# Nanobody recognition of a charged surface on a Streptomyces KOW domain-containing protein

A surface that mixes positive and negative charges is difficult to bind, because polar groups stripped of water need well-placed partners. This site on a KOW domain-containing protein from Streptomyces poses that problem, with arginines and glutamates lying alongside a tyrosine. All structures and binding effects described here are computed, and none comes from experiment.

Target sequence: MRFRKGDRVTVTNPSRENRTAKGKTGVVVDDGSKSGGLMTVKGIDGRVAEAVRGHRGFYAEELSPAR

Starting nanobody: EVQLVESGGGVVQPGGSLRLSCAASGFFSSIDRVYWYRQAAGIERELIASISYDDRTHYVDSVKGRFTISRDNSENTMYLQMNSLRAEDTGLYYCAASRIVTENGDYFPKRYWGQGTLVTVSS

Co-folded model of the target and the binder:
Amino acid sequence: MRFRKGDRVTVTNPSRENRTAKGKTGVVVDDGSKSGGLMTVKGIDGRVAEAVRGHRGFYAEELSPAR
Amino acid sequence: EVQLVESGGGVVQPGGSLRLSCAASGFFSSIDRVYWYRQAAGIERELIASISYDDRTHYVDSVKGRFTISRDNSENTMYLQMNSLRAEDTGLYYCAASRIVTENGDYFPKRYWGQGTLVTVSS
Repeated sequence: MRFRKGDRVTVTNPSRENRTAKGKTGVVVDDGSKSGGLMTVKGIDGRVAEAVRGHRGFYAEELSPAR
Repeated sequence: EVQLVESGGGVVQPGGSLRLSCAASGFFSSIDRVYWYRQAAGIERELIASISYDDRTHYVDSVKGRFTISRDNSENTMYLQMNSLRAEDTGLYYCAASRIVTENGDYFPKRYWGQGTLVTVSS
């Protein structure tokens, strides 16, 4: 809701399952509008890992705008 | 390996209530987030609710105020309380759980799925 597809974001307040992503920056690829706000962000995991496992999901409170 | 088994589905009239349960078995490392999904006939499975380890909850608009997700770590069981059920809530309900695992020195969230429990809201 606060972020849109294409926004650059930094993981600043991760939930426990996302704790290894803290401090990383990526690009929103799905804004979560049809998933109760669960967004997907590319660039958080490596390209190969994302090809195998997909993009990691975050809720808005976990993220901040990137510079 | 974590296995999830849903129960509590059934047939109910509109306006009724059901409580779904999701029992976790196998390795009981702490579960980091619980999800409930539903799938109506001919539609992709959709996320409807989630709860994090620190009790942050999220719901899709269509279930807000009617459904409550919860977890009981002492029983390794997760719940979905469904009130004010409507015909459009009919579908197969799946629980899913995620936890951080390690693979080749990397930490990532791995998701585990149940097989689903059927909820039918008939007029």

Numbering is sequential along each chain. Each mutant is made from, and compared with, the incumbent, the best design so far. CDR1, CDR2 and CDR3 are the nanobody's binding loops.

## The binding loops around target Glu17 and Tyr59

The first mutant is Asp55→Gly/Ile100→Asn. Asp55 in CDR2 has no lasting target contact, while Ile100 in CDR3 rests against target Glu17 and Arg19. The modelled interface improves, and both replacements are carried forward. Gly55 remains unengaged, whereas Asn100 hydrogen-bonds to the target's Glu17 backbone and Asn18 and touches its Arg56. An amide plausibly suits this polar patch, although neither replacement is tested alone.

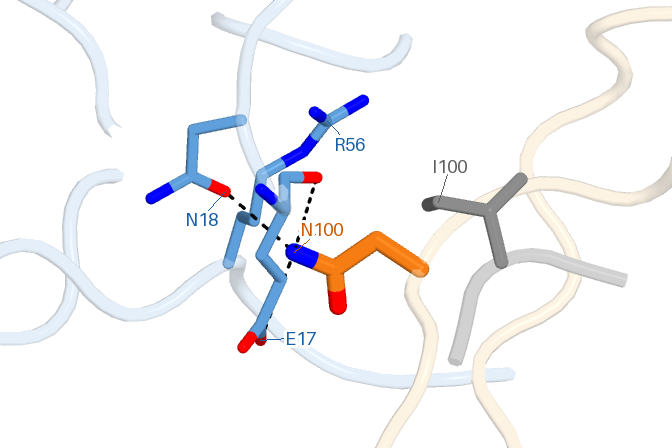
Ile100→Asn near target Glu17, Asn18 and Arg56, overlaid in the new pose, with the old side chain gray, the new orange and target residues blue. In every panel, a dashed line is a polar contact in that particular model; only those that persist from model to model count as bonds in the text.

His58→Arg/Asn100→Ala alters that asparagine and a CDR2 histidine that lies against target Tyr59 and hydrogen-bonds to target Glu61. By the model, this mutant is far less likely to bind. No reliable pose emerges, although alanine necessarily lacks the amide's hydrogen bonds.

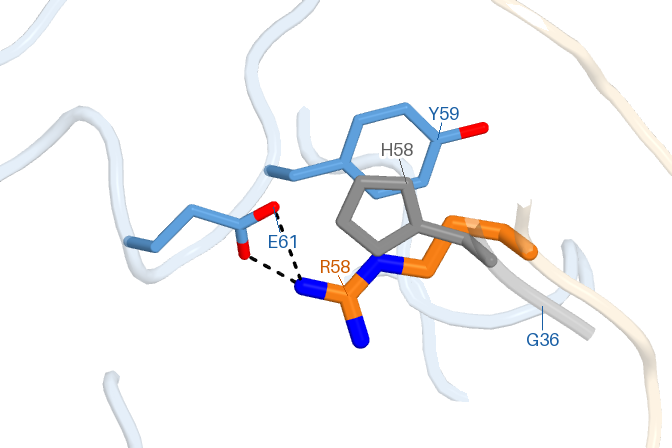
His58→Arg beside target Gly36, Tyr59 and Glu61.

His58→Arg/Pro109→Thr pairs the same histidine replacement with one in CDR3, where proline touches target Arg53. Predicted binding diminishes sharply. The nanobody cannot be placed with confidence, so contacts offer no explanation.

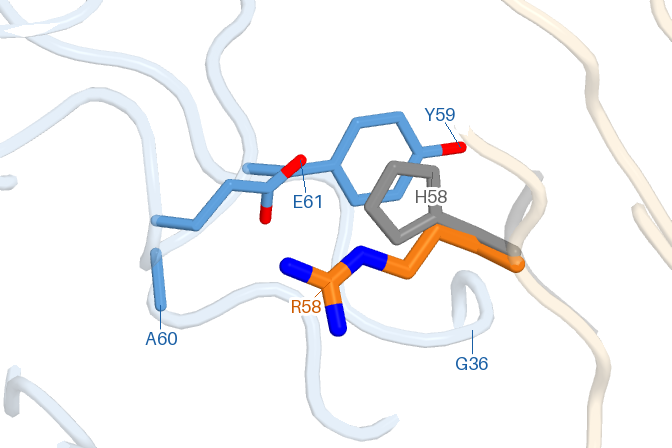
His58→Arg overlaid on the incumbent's pose, near target Tyr59 and Glu61.

Arg33→Lys/Pro109→Glu changes the proline together with CDR1's Arg33, which forms salt bridges with the target's Glu17 and Glu62, hydrogen-bonds to its Ser15 and contacts its Tyr59. The pair is predicted to destabilize the complex severely. The geometry is uncertain, but lysine may be unable to serve as many partners as arginine's branched guanidinium group.

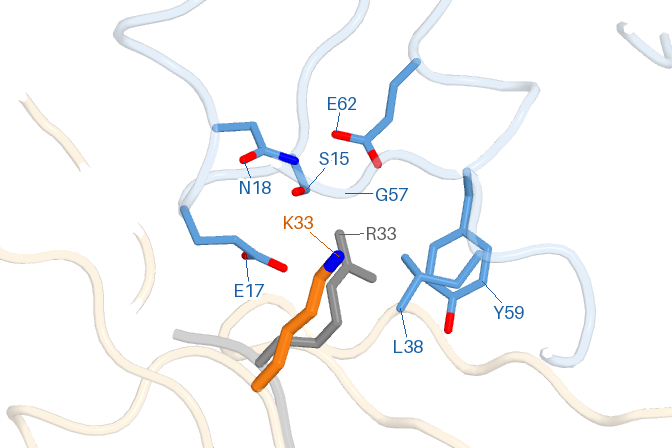
Arg33→Lys among target Ser15, Glu17, Tyr59 and Glu62.

In Arg56→Gln/His58→Phe, the histidine changes along with the nanobody's Arg56, a CDR2 residue that touches target Ser15 and hydrogen-bonds to the target backbone at Asn13 and Pro14. The modelled interface deteriorates greatly, leaving no dependable pose. Phenylalanine's inability to hydrogen-bond to target Glu61 may contribute.

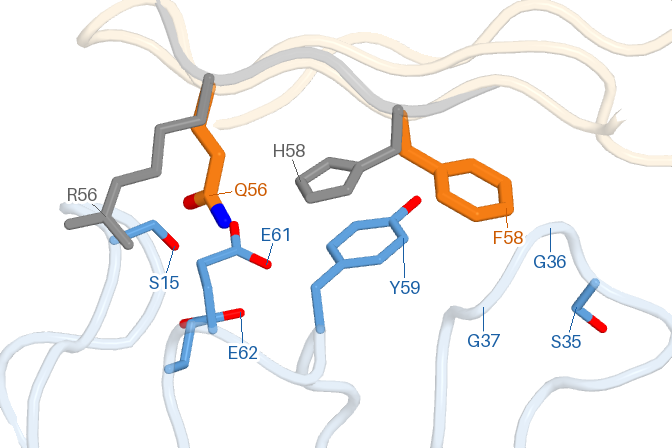
Arg56→Gln/His58→Phe overlaid on the incumbent's pose, near target Ser15, Tyr59 and Glu61.

## CDR2 beside target Arg16

Tyr53→Asp replaces a ring that leans on target Arg16. It is predicted to boost binding and joins the incumbent. Asp53 keeps the contact and adds a salt bridge, so charge pairing is a likely contributor. The pose also shifts: the nanobody's Ile31 backbone and Asp32 engage target Arg16, and its Tyr35 hydrogen-bonds to target Glu17, while its Arg56 releases target Asn13, Pro14 and Ser15.

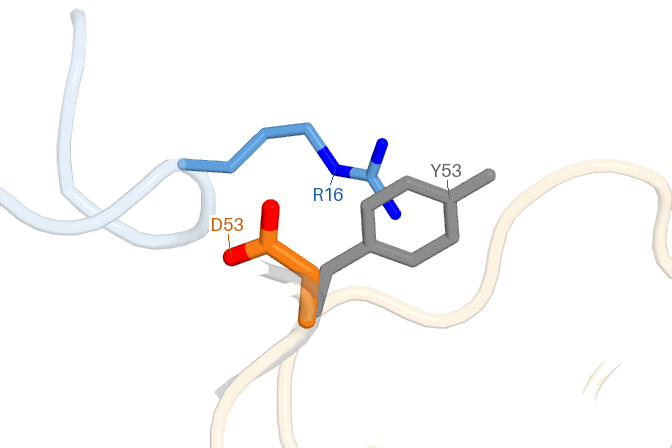
Tyr53→Asp beside target Arg16.

## CDR3 along target Glu17 and Arg53

Ser98→Thr/Pro109→Ser changes two CDR3 residues: Ser98 hydrogen-bonds to target Glu17, and Pro109 now sits against target Glu17 and Arg56. Binding becomes much less likely, by the model. In a shifted pose, Thr98 has no persistent contact and Ser109 only grazes target Arg53 and Arg56, suggesting a poorly seated loop.

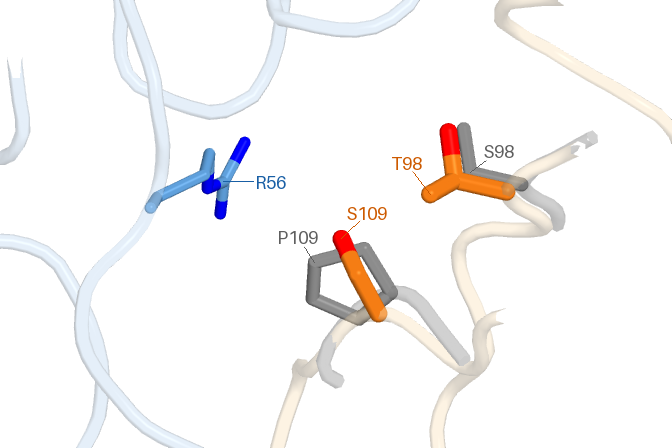
Ser98→Thr/Pro109→Ser near target Arg56, overlaid in the new pose.

Ser98→Thr/Pro109→Asn varies the same two neighbours of target Glu17. A large destabilization is predicted. Both new side chains merely brush that glutamate, so added polarity apparently fails to make up for lost packing.

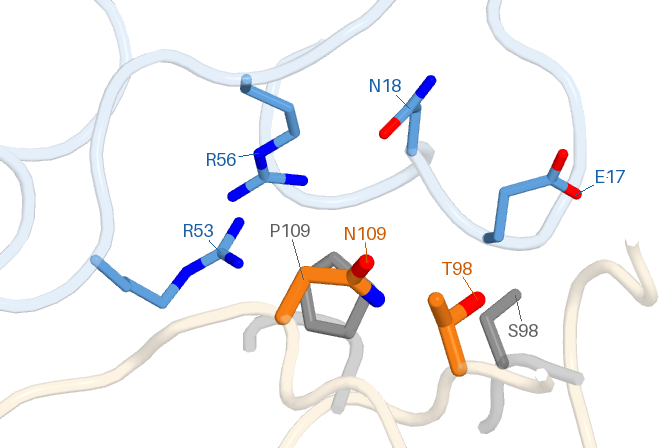
Ser98→Thr/Pro109→Asn near target Glu17, Asn18, Arg53 and Arg56.

His58→Arg/Ser98→Thr replaces hydrogen-bond partners of target Glu61 and Glu17. The modelled interface deteriorates markedly. Yet Arg58 touches target Tyr59 and forms a salt bridge with target Glu61, and Thr98 keeps serine's contacts. Nanobody Asn100 loses its bond to the target Glu17 backbone, but the contacts hardly explain so large an effect.

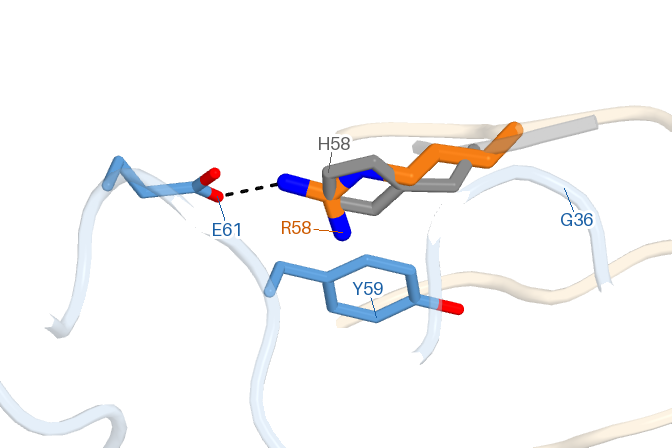
His58→Arg with target Gly36, Tyr59 and Glu61.

Asp106→Gly/Pro109→Ser changes the proline and a CDR3 aspartate that forms a salt bridge with target Arg53. The mutant is predicted to diminish binding greatly, and its placement is unresolved. Lost charge pairing and a more flexible loop are both possible causes.

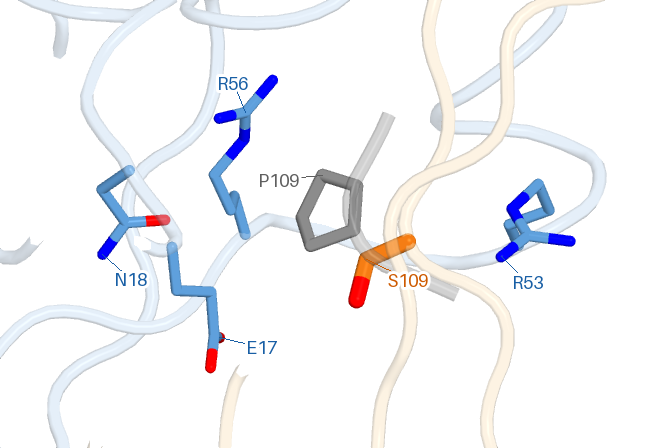
Pro109→Ser near target Glu17, Asn18, Arg53 and Arg56.

Asn104→Gly affects a CDR3 residue with no stable target partner. Predicted binding is essentially unchanged, and the incumbent keeps Asn104. Glycine likewise finds no partner, suggesting that this side chain matters little.

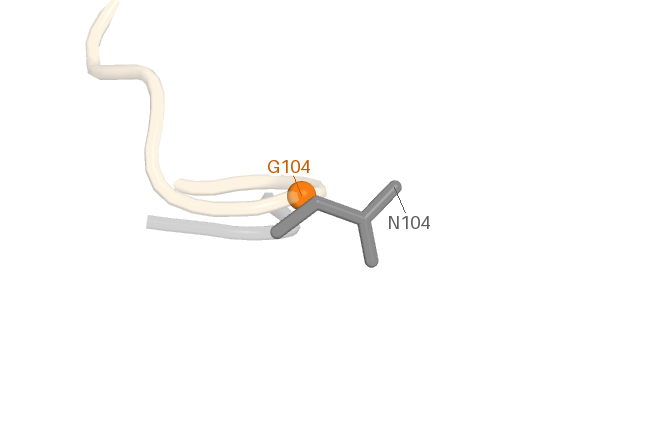
Asn104→Gly, with no target residue close enough to show.

Phe108→Glu exchanges a CDR3 ring lying against target Arg53 for an acid. The replacement is predicted to destabilize the complex strongly. Glu108 scarcely reaches the arginine, the pose shifts, and nanobody Arg56 loses a salt bridge to target Glu61. Packing against this arginine seems more valuable here than an opposite charge.

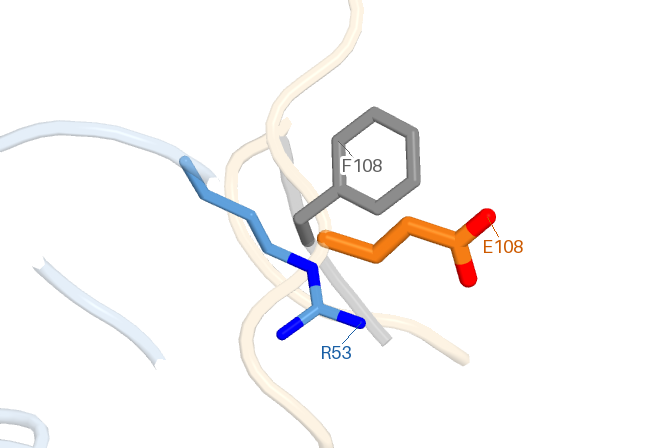
Phe108→Glu beside target Arg53, overlaid in the new pose.

His58→Arg/Phe108→Ile replaces the rings that meet target Tyr59 and Arg53. The model rates this mutant far less likely to bind and gives no trustworthy pose. Either ring's loss could be responsible.

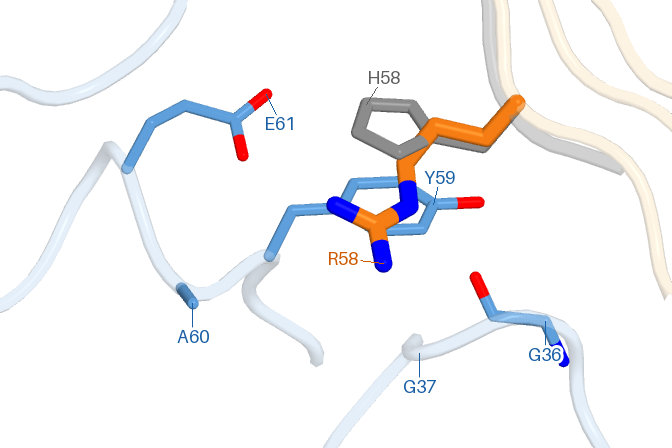
His58→Arg overlaid on the incumbent's pose, near target Tyr59, Ala60 and Glu61.

## Target Tyr59 and the surrounding charges

Ser50→Val alters a CDR2 residue that hydrogen-bonds to target Tyr59. Predicted binding falls steeply. Valine touches the tyrosine but cannot supply the hydrogen bond, which suggests a need for a small hydroxyl side chain.

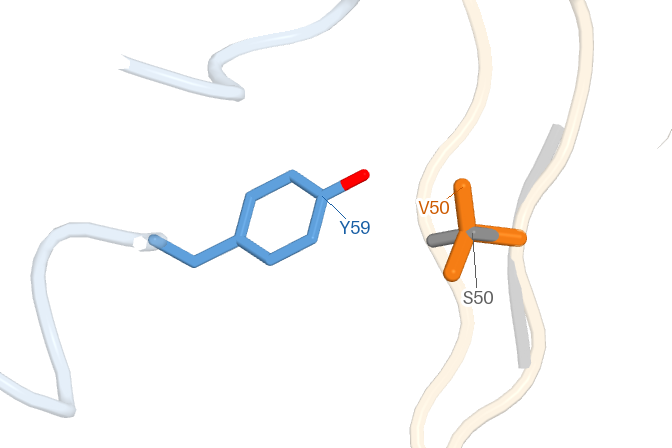
Ser50→Val beside target Tyr59.

Arg33→Lys/Asn100→Ser changes the arginine bridging target Glu17 and Glu62, and the asparagine now bonded to the target backbone at Arg16 and Glu17. The modelled interface deteriorates severely. No pose is convincing, though the shorter side chains might fall short of those partners.

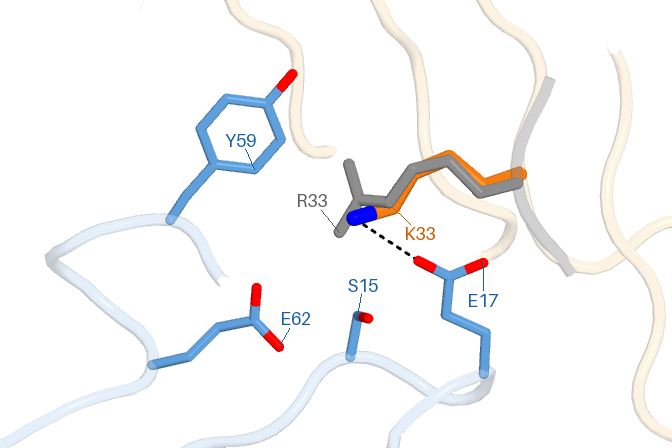
Arg33→Lys near target Ser15, Glu17, Tyr59 and Glu62.

Ser30→Tyr/Phe108→Trp enlarges a CDR1 residue that skims target Arg16 and the ring against target Arg53. By the model, binding is much less likely. Trp108 retains the contact, Tyr30 finds no steady partner, and the nanobody's Ile31 backbone loses its bond to target Arg16. Extra bulk at either position may disturb the fit.

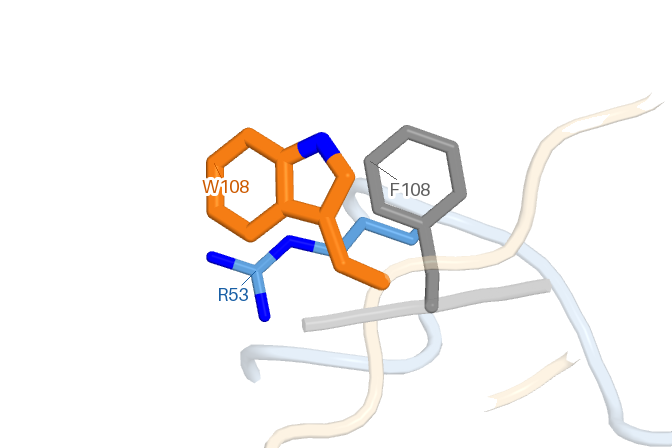
Phe108→Trp beside target Arg53, overlaid in the new pose.

Arg33→Tyr/Pro109→Asn replaces two residues that both contact target Glu17. The complex is predicted to be greatly destabilized, and its arrangement is uncertain. Tyrosine cannot reproduce arginine's salt bridges, which may be part of the cause.

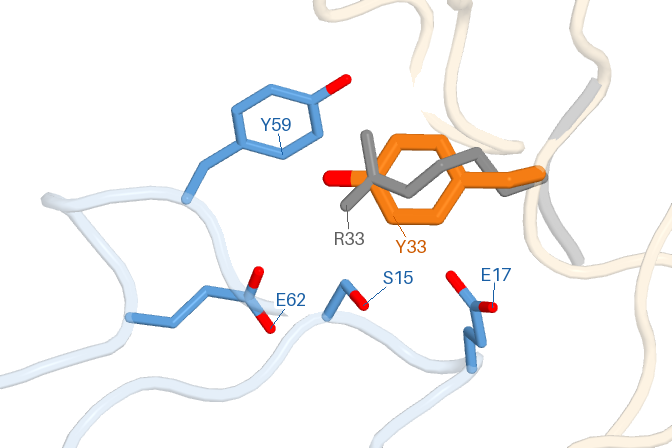
Arg33→Tyr overlaid on the incumbent's pose, near target Ser15, Glu17, Tyr59 and Glu62.

Pro109→Ala changes only the proline resting on target Glu17 and Arg56. This is predicted to diminish binding sharply. Alanine makes just glancing contact with target Glu17, and nanobody Ser98 and Asn100 each lose a contact with that residue. Proline's ring probably both fills space and holds CDR3 in shape.

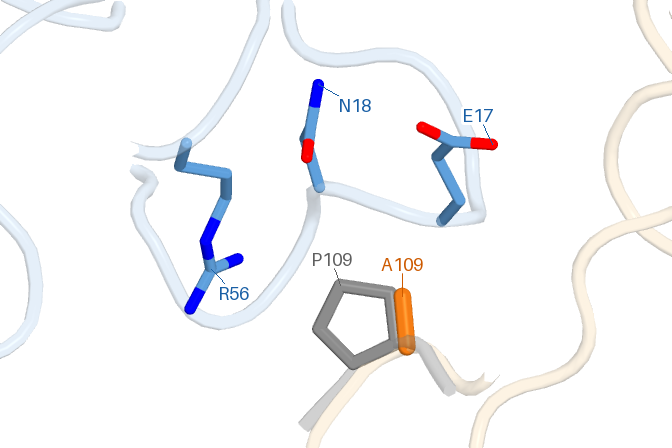
Pro109→Ala near target Glu17, Asn18 and Arg56.

## The patch from target Arg16 to Thr20

Asp53→Gln/Tyr107→Thr replaces the aspartate paired with target Arg16 and a CDR3 tyrosine touching target Thr20. The pair is predicted to stabilize the complex, and the mutant becomes the incumbent. Both positions keep their packing partners, although Gln53 forms no salt bridge. Nanobody Asp32 gains a salt bridge and Asn100 a hydrogen bond with target Arg19, while nanobody Tyr35 and Ser98 lose bonds to target Glu17. The new contacts may outweigh these losses, but neither replacement can be credited alone.

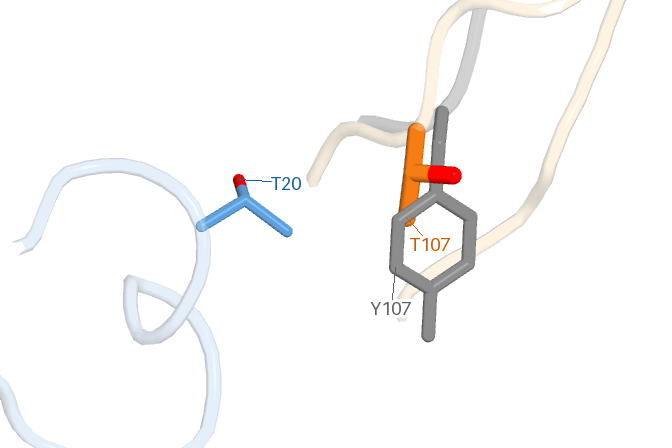
Tyr107→Thr beside target Thr20.

## The interface as a whole

The best design carries Tyr53→Gln/Asp55→Gly/Ile100→Asn/Tyr107→Thr. By the model, it is far more likely to bind than the starting nanobody, and its interface is predicted with confidence.

Final nanobody: EVQLVESGGGVVQPGGSLRLSCAASGFFSSIDRVYWYRQAAGIERELIASISQDGRTHYVDSVKGRFTISRDNSENTMYLQMNSLRAEDTGLYYCAASRNVTENGDTFPKRYWGQGTLVTVSS

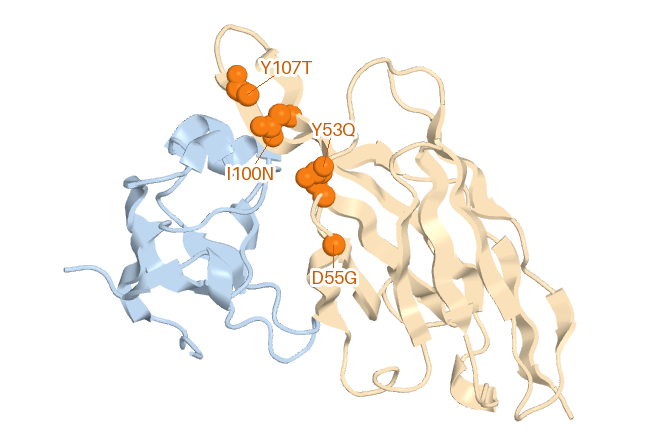
The final complex, with the target pale blue, the nanobody pale orange and side chains that differ from the start as orange spheres.

The predictions favor complementary charges in CDR1, with Asp32 facing target Arg16 and Arg19, and Arg33 facing target Glu17. In CDR2 they favor a small hydroxyl at position 50 for target Tyr59, and histidine at 58 for target Tyr59 and Glu61. Framework Leu47 and Val60 supply packing around target Ser35.

In CDR3, the preferred design places an amide at 100 against the target backbone, Asp106 and Phe108 against target Arg53, and proline at 109 against target Glu17 and Arg56. Nanobody positions 53, 55, 104 and 107 allow more latitude.

The clearest replacements to avoid, each tested alone, are Ser50→Val, Phe108→Glu and Pro109→Ala. Changes at nanobody Arg33, His58 and Ser98 also consistently accompany poorer predicted binding, though they are tested only in pairs. Throughout, the predictions favor charge pairing where the surrounding packing and hydrogen bonds are largely preserved.